A nanobody against the UPF0102 protein F4X36_08120

The target, UPF0102 protein F4X36_08120 from Gammaproteobacteria: MPRRAGGLRAQRAGRRAERIAERFLRRRGLKTLARNYAKPWGEIDLVMRDGAVLVFVEVRLRGPGAWEDGAASVNAAKQRRLTRTADAWLREHPRYAADASRFDVVSMSGTHFFSSKEWIADAFSANRR

The starting nanobody: QVQLVESGGGLVQAGGSLRLSCAASGSTSNYPVHGWYRQAPGKQRELVATIVDTGSTDYADSVKGRFTISRDNAKNTVYLQMNSLKPEDTAVYYCRHLRGFFAGGDDYWGQGTQVTVSS

The site comprised a helical stretch of the target from Ala86 to Ala97, the loop after it, strand residues including Phe56, Ser101 and Phe103, and Ala126 and Arg128 near the C-terminus. The nanobody, numbered sequentially along its chain, set CDR2 against target Arg91, Pro94 and Arg95, and CDR1 against Ala97 and Ala98. CDR3 supplied Phe101 and Phe102 to the neighbouring, largely nonpolar surface.

All structures and changes in binding came from a computational model of the interface, and none was measured. Each candidate made one substitution in the current lead, initially the starting nanobody.

1. When Gly105Ile was applied to CDR3, predicted binding stayed flat. Neither glycine nor isoleucine made steady contact with the target, so the added hydrophobic bulk apparently had nothing to bury itself against. The lead was unchanged.

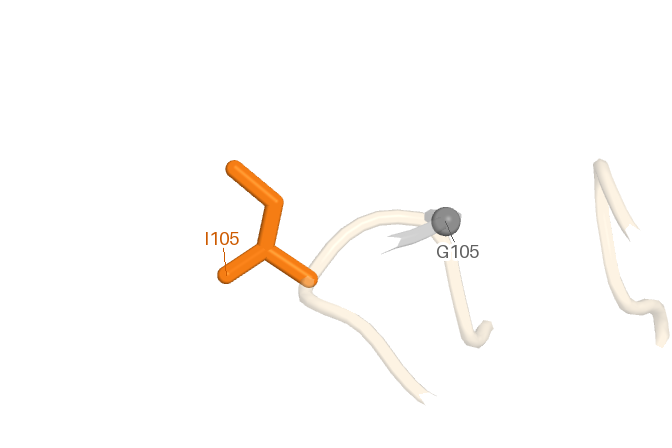
Gly105Ile, with the old binder overlaid on the new pose and no target residue near enough to draw; close-ups show old side chains gray, new ones orange and target residues blue. Dashes in these pictures mark polar contacts in a single prediction; the text follows the consensus of the predictions, so the two can differ.

2. The CDR3 variant Phe102Leu was predicted to be about as good a binder as the current lead. Phenylalanine had filled a pocket lined by target residues including Phe56, Ala86, Leu90, Phe103 and Ala126. In a shifted pose, leucine lay against target Thr83 and Arg84, its backbone hydrogen-bonding to Asp87, while binder Thr50 and Phe101 lost contacts. The contacts did not explain the tie, and the substitution was not kept.

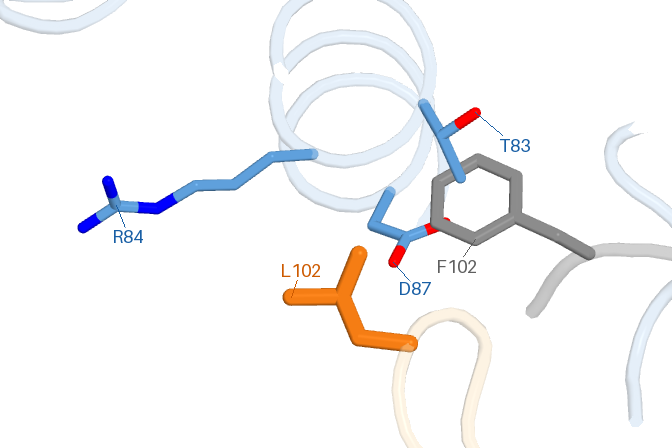
Phe102Leu with target Thr83, Arg84 and Asp87, the old binder overlaid on the new pose.

3. With Phe102Gly, the nanobody was predicted to bind more avidly. Glycine vacated the pocket and only grazed target Ala97 and Asp99 to Ser101, but the backbone of binder Phe101 gained a hydrogen bond to target Arg128. Glycine permits backbone angles that other residues resist, and a better-seated loop may have outweighed the lost packing. This candidate became the current lead.

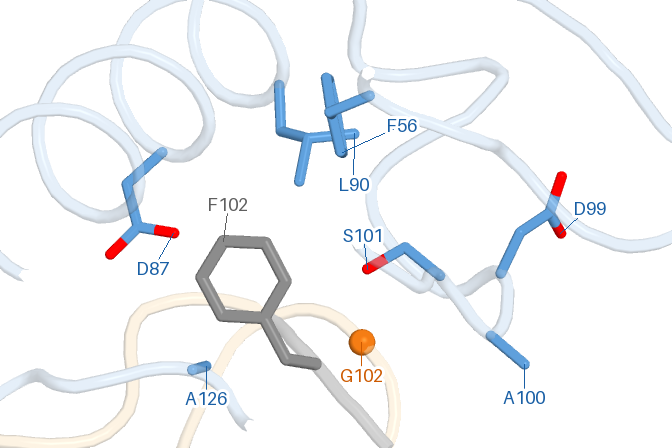
Phe102Gly with target residues including Phe56, Leu90 and Ser101.

4. After Asp58Glu in CDR2, the modelled interface was less stable. Both acids rested against target Pro94 and Arg95, but only aspartate formed a salt bridge with Arg95. The extra methylene probably carried the charge out of position, and Asp58 stayed.

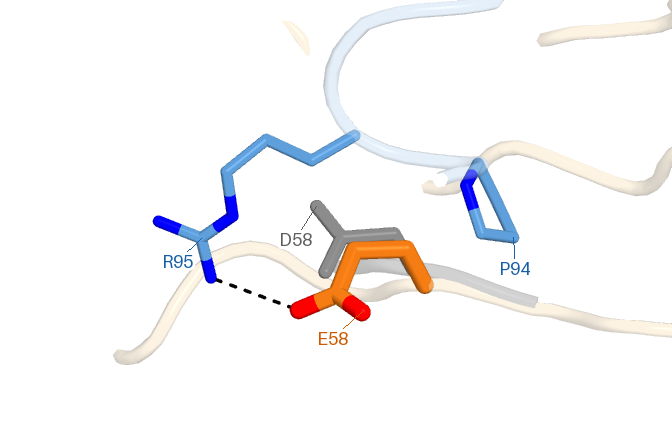
Asp58Glu with target Pro94 and Arg95.

5. For Asp53Glu, also in CDR2, computed affinity declined relative to the current lead. The salt bridge to target Arg91 survived, but binder residues 52 and 53 both stopped packing against that arginine. The shorter acid, which was retained, seemed to allow charge pairing and close fit together.

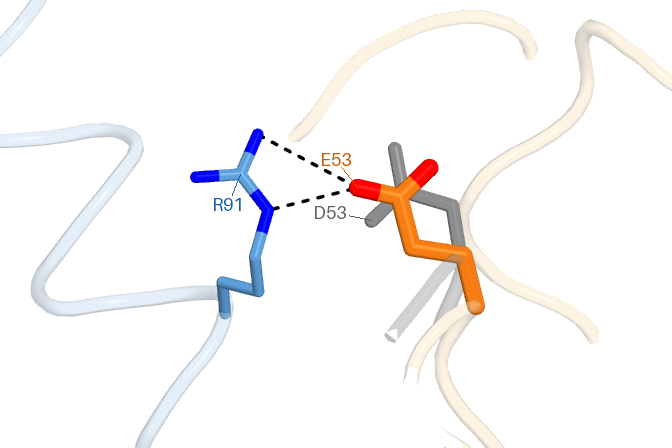
Asp53Glu with target Arg91.

6. When Phe101Trp was introduced into CDR3, predicted binding went down. Tryptophan kept phenylalanine's contacts with target Asp87, Leu90, Arg91 and Ala97 and also touched Arg128, but the backbone hydrogen bond to Arg128 disappeared. The larger ring may have displaced the main chain, and it was not adopted.

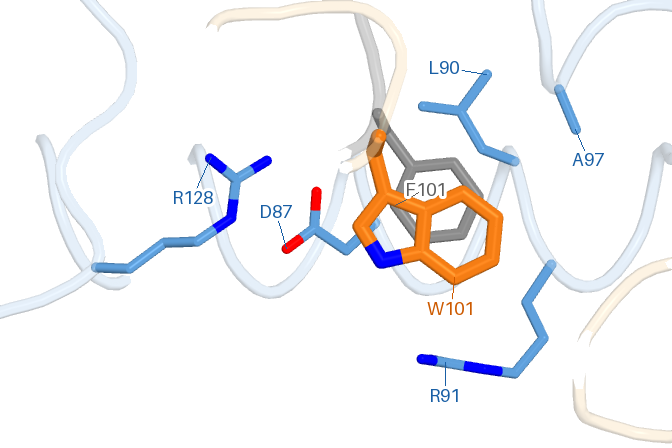
Phe101Trp with target Asp87, Leu90, Arg91, Ala97 and Arg128.

7. The Phe101Gln variant was predicted to be a far worse binder than the current lead. The pose shifted, and residue 101 exchanged its packing against target Leu90, Arg91 and Ala97 for hydrogen bonds to Asp87 and Ser101. Binder Asp53 also lost its packing against Arg91. Polar bonds evidently made a poor replacement for a buried ring, so Phe101 remained.

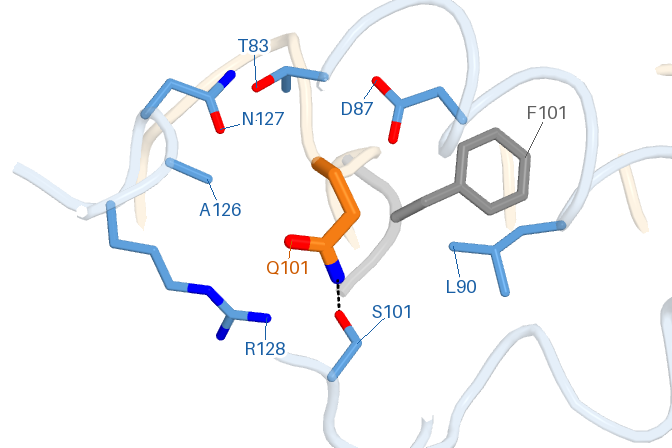
Phe101Gln with target residues including Asp87, Leu90 and Ser101, the old binder overlaid on the new pose.

8. With Gly102Trp, the nanobody was expected to bind less avidly. Where glycine had skimmed the target loop, tryptophan lay against target Asp87 and Arg91 in a shifted pose, with a backbone hydrogen bond to Asp87. Binder Phe101 reached target Phe103 but left Arg91 and Ala97, and binder Arg96 lost its hydrogen bond to the backbone of target Ala98. Bulk here appeared to unseat the loop, and glycine was kept.

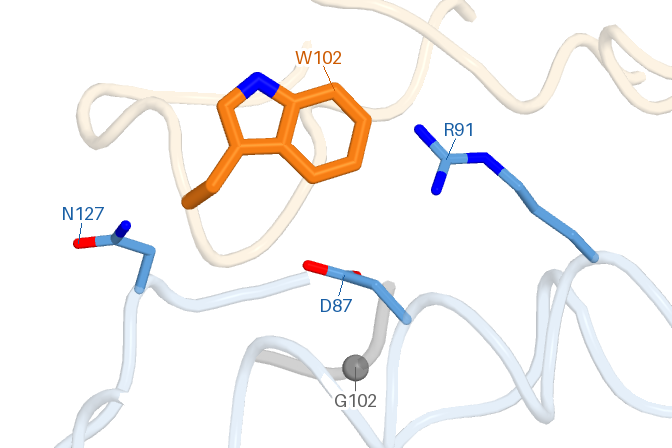
Gly102Trp with target Asp87, Arg91 and Asn127, the old binder overlaid on the new pose.

9. After Ala103Phe in CDR3, the modelled interface was more stable. Alanine had only brushed target Ala100 and Ser101, whereas the ring met target Phe56, Ala86, Leu90, Ser101, Arg102, Phe103 and Ala126, largely the pocket once occupied by binder Phe102. The backbone hydrogen bond to target Arg128 passed from binder Phe101 to Gly100. The loop could apparently now fill the pocket while keeping its glycine, and this candidate, Phe102Gly/Ala103Phe, became the current lead.

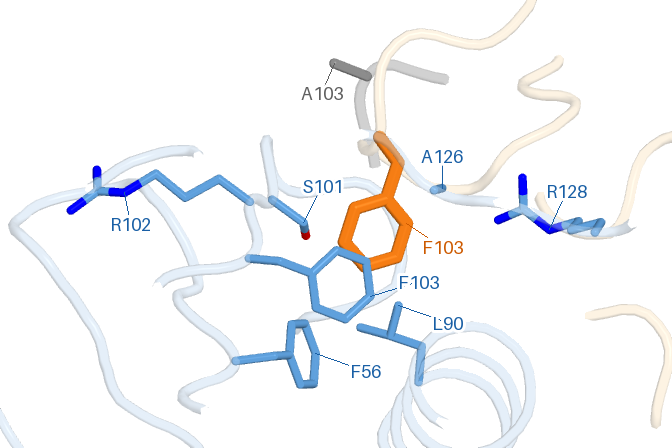
Ala103Phe with target residues including Phe56, Leu90, Phe103 and Ala126.

10. The computed affinity of Phe101Leu fell below that of the current lead. Leucine still touched target Asp87, Leu90 and Arg91 but missed Ala97, although binder Thr50 gained contact with target Pro94. The smaller side chain probably covered the patch less completely, and it was set aside.

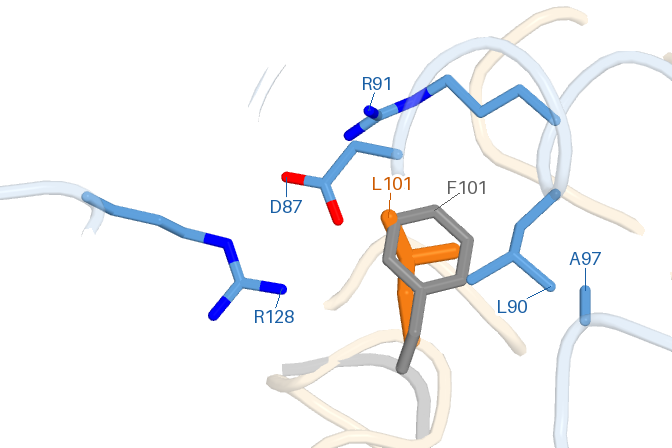
Phe101Leu with target Asp87, Leu90, Arg91, Ala97 and Arg128.

11. When Thr54Asp was applied to CDR2, predicted binding dropped sharply. Threonine had rested against target Arg91, but aspartate hardly reached it and made no salt bridge. A second acid beside binder Asp53 may have added repulsion while sacrificing packing, though the contacts did not fully explain so large a loss. Thr54 stayed.

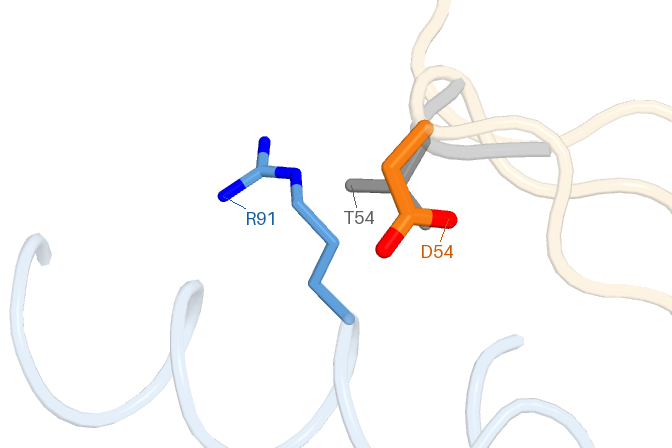
Thr54Asp with target Arg91.

12. The CDR3 variant Gly100Pro was predicted to be a much poorer binder than the current lead. Proline touched target Asp87 in place of glycine's backbone hydrogen bond to Arg128. As the pose shifted, binder Phe101 moved from target Arg91 and Ala97 to Phe56, Thr83 and Ala86, and binder Thr54 lost Arg91. Proline's rigid backbone presumably could not follow the same turn, and it was discarded.

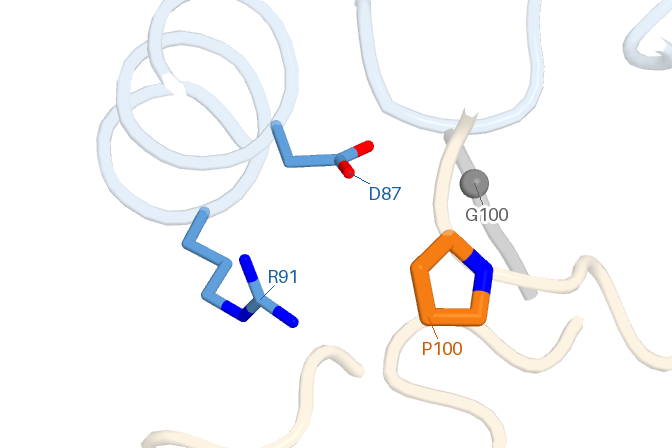
Gly100Pro with target Asp87 and Arg91, the old binder overlaid on the new pose.

13. With Val33Tyr in CDR1, the nanobody was expected to bind less avidly. Valine had sat against target Ala97 and Ala98; tyrosine reached Leu90, Ala97 and Arg128 and hydrogen-bonded to Asp87. The pose shifted, binder Phe101 slid from target Arg91 toward Phe56, and binder Arg96 and Gly100 lost their hydrogen bonds to the target. Tyrosine seemed to compete for the space Phe101 had used, and valine was retained.

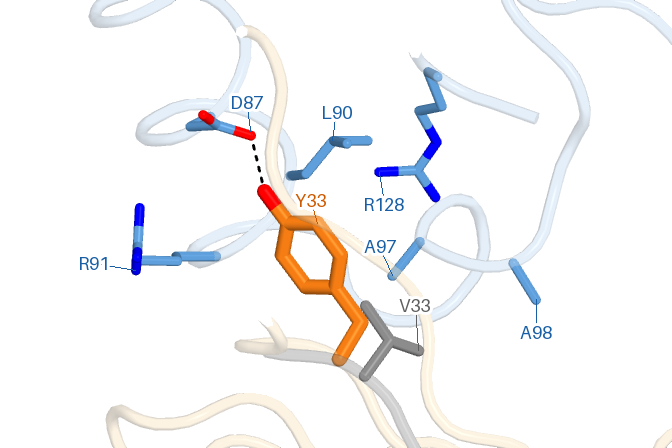
Val33Tyr with target residues including Asp87, Leu90, Ala97 and Ala98.

14. After Phe101Asn, the modelled interface was far less stable. Asparagine hydrogen-bonded to target Asp87 and touched Leu90 but lost Arg91 and Ala97. As with glutamine, an amide seemed unable to replace a broad nonpolar face, and the lead stood.

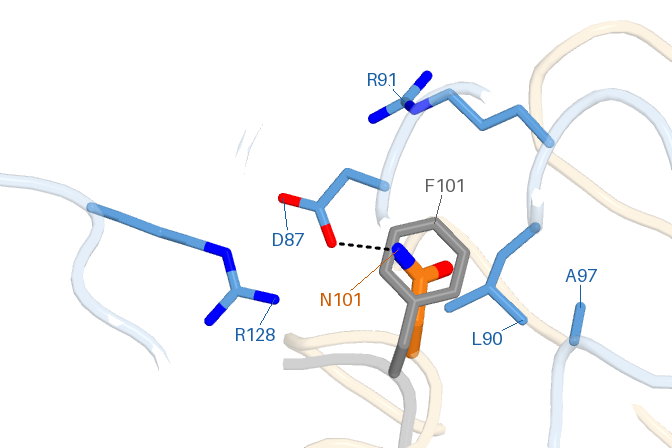
Phe101Asn with target Asp87, Leu90, Arg91, Ala97 and Arg128.

15. For Thr50Asn in CDR2, computed affinity was on par with the current lead. Threonine had made only glancing contact with target Pro94, whereas asparagine hydrogen-bonded to its backbone. The bond may merely have replaced one to water, and the substitution was not carried forward.

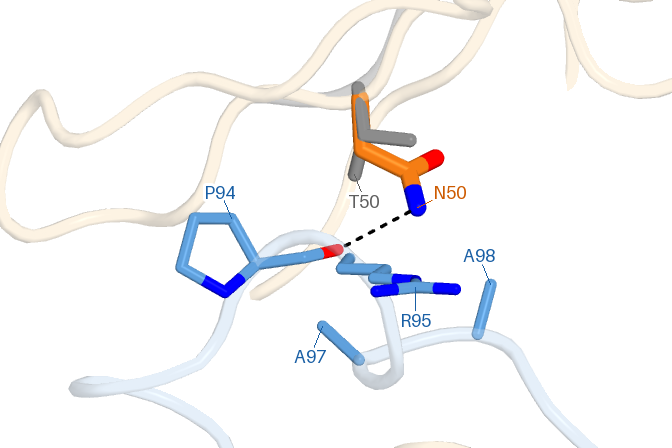
Thr50Asn with target Pro94, Arg95, Ala97 and Ala98.

16. When Gly102Arg was introduced, predicted binding fell steeply. In the current lead, glycine made a backbone-to-backbone hydrogen bond with target Ser101, which arginine scarcely touched. Binder Gly100 lost its bond to target Arg128, and binder Phe103 lost target Phe56 and Ala86. A side chain here apparently disturbed the loop on both sides, so glycine remained.

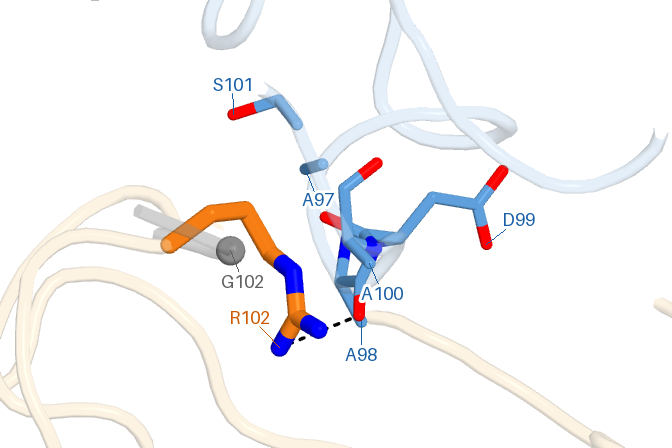
Gly102Arg with target residues Ala97 to Ser101.

17. The Phe101Ile variant was predicted to be a far worse binder than the current lead. Isoleucine kept target Leu90, Arg91 and Ala97 but lost Asp87, and was not adopted. The contacts did not explain why it fared worse than leucine, though branching close to the backbone may have suited the loop poorly.

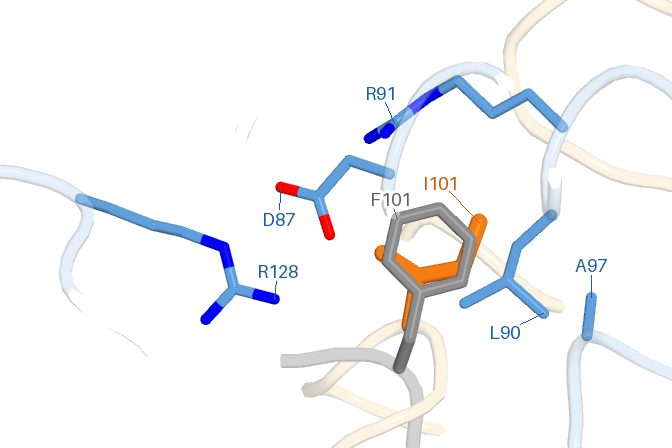
Phe101Ile with target Asp87, Leu90, Arg91, Ala97 and Arg128.

The best design was candidate 9, Phe102Gly/Ala103Phe, predicted to bind far better than the starting nanobody through a confidently modelled interface: QVQLVESGGGLVQAGGSLRLSCAASGSTSNYPVHGWYRQAPGKQRELVATIVDTGSTDYADSVKGRFTISRDNAKNTVYLQMNSLKPEDTAVYYCRHLRGFGFGGDDYWGQGTQVTVSS

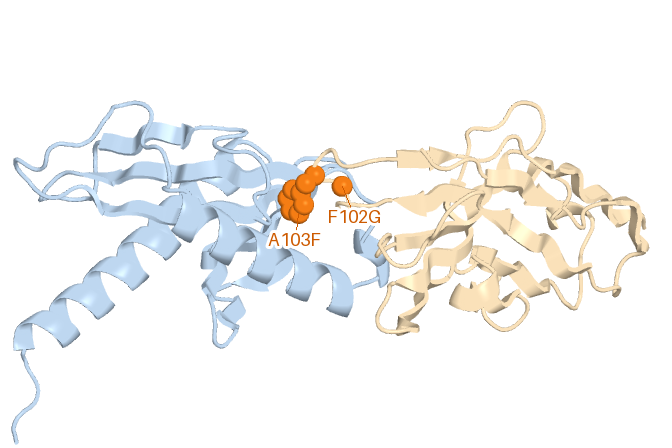
The final complex, with the target pale blue, the binder pale orange and the side chains that differ from the start as orange spheres.

Against this target, the predictions favored two CDR3 phenylalanines separated by a glycine. Binder Phe101 covered target Asp87, Leu90, Arg91 and Ala97, and larger, aliphatic and polar replacements all fared worse. Binder Phe103 filled the pocket around target Phe56, Leu90 and Phe103. Binder Gly100 and Gly102 offered backbone hydrogen bonds to target Arg128 and Ser101, and the predictions argued against proline at the first and bulk at the second.

Outside CDR3, they favored compact side chains: valine at binder position 33 against target Ala97 and Ala98, aspartate at 53 and threonine at 54 against Arg91, and aspartate at 58 beside Pro94 and Arg95. The changes to avoid were longer acids, a second acid at 54, and added bulk that won new contacts by dislodging the phenylalanines or breaking the loop's hydrogen bonds.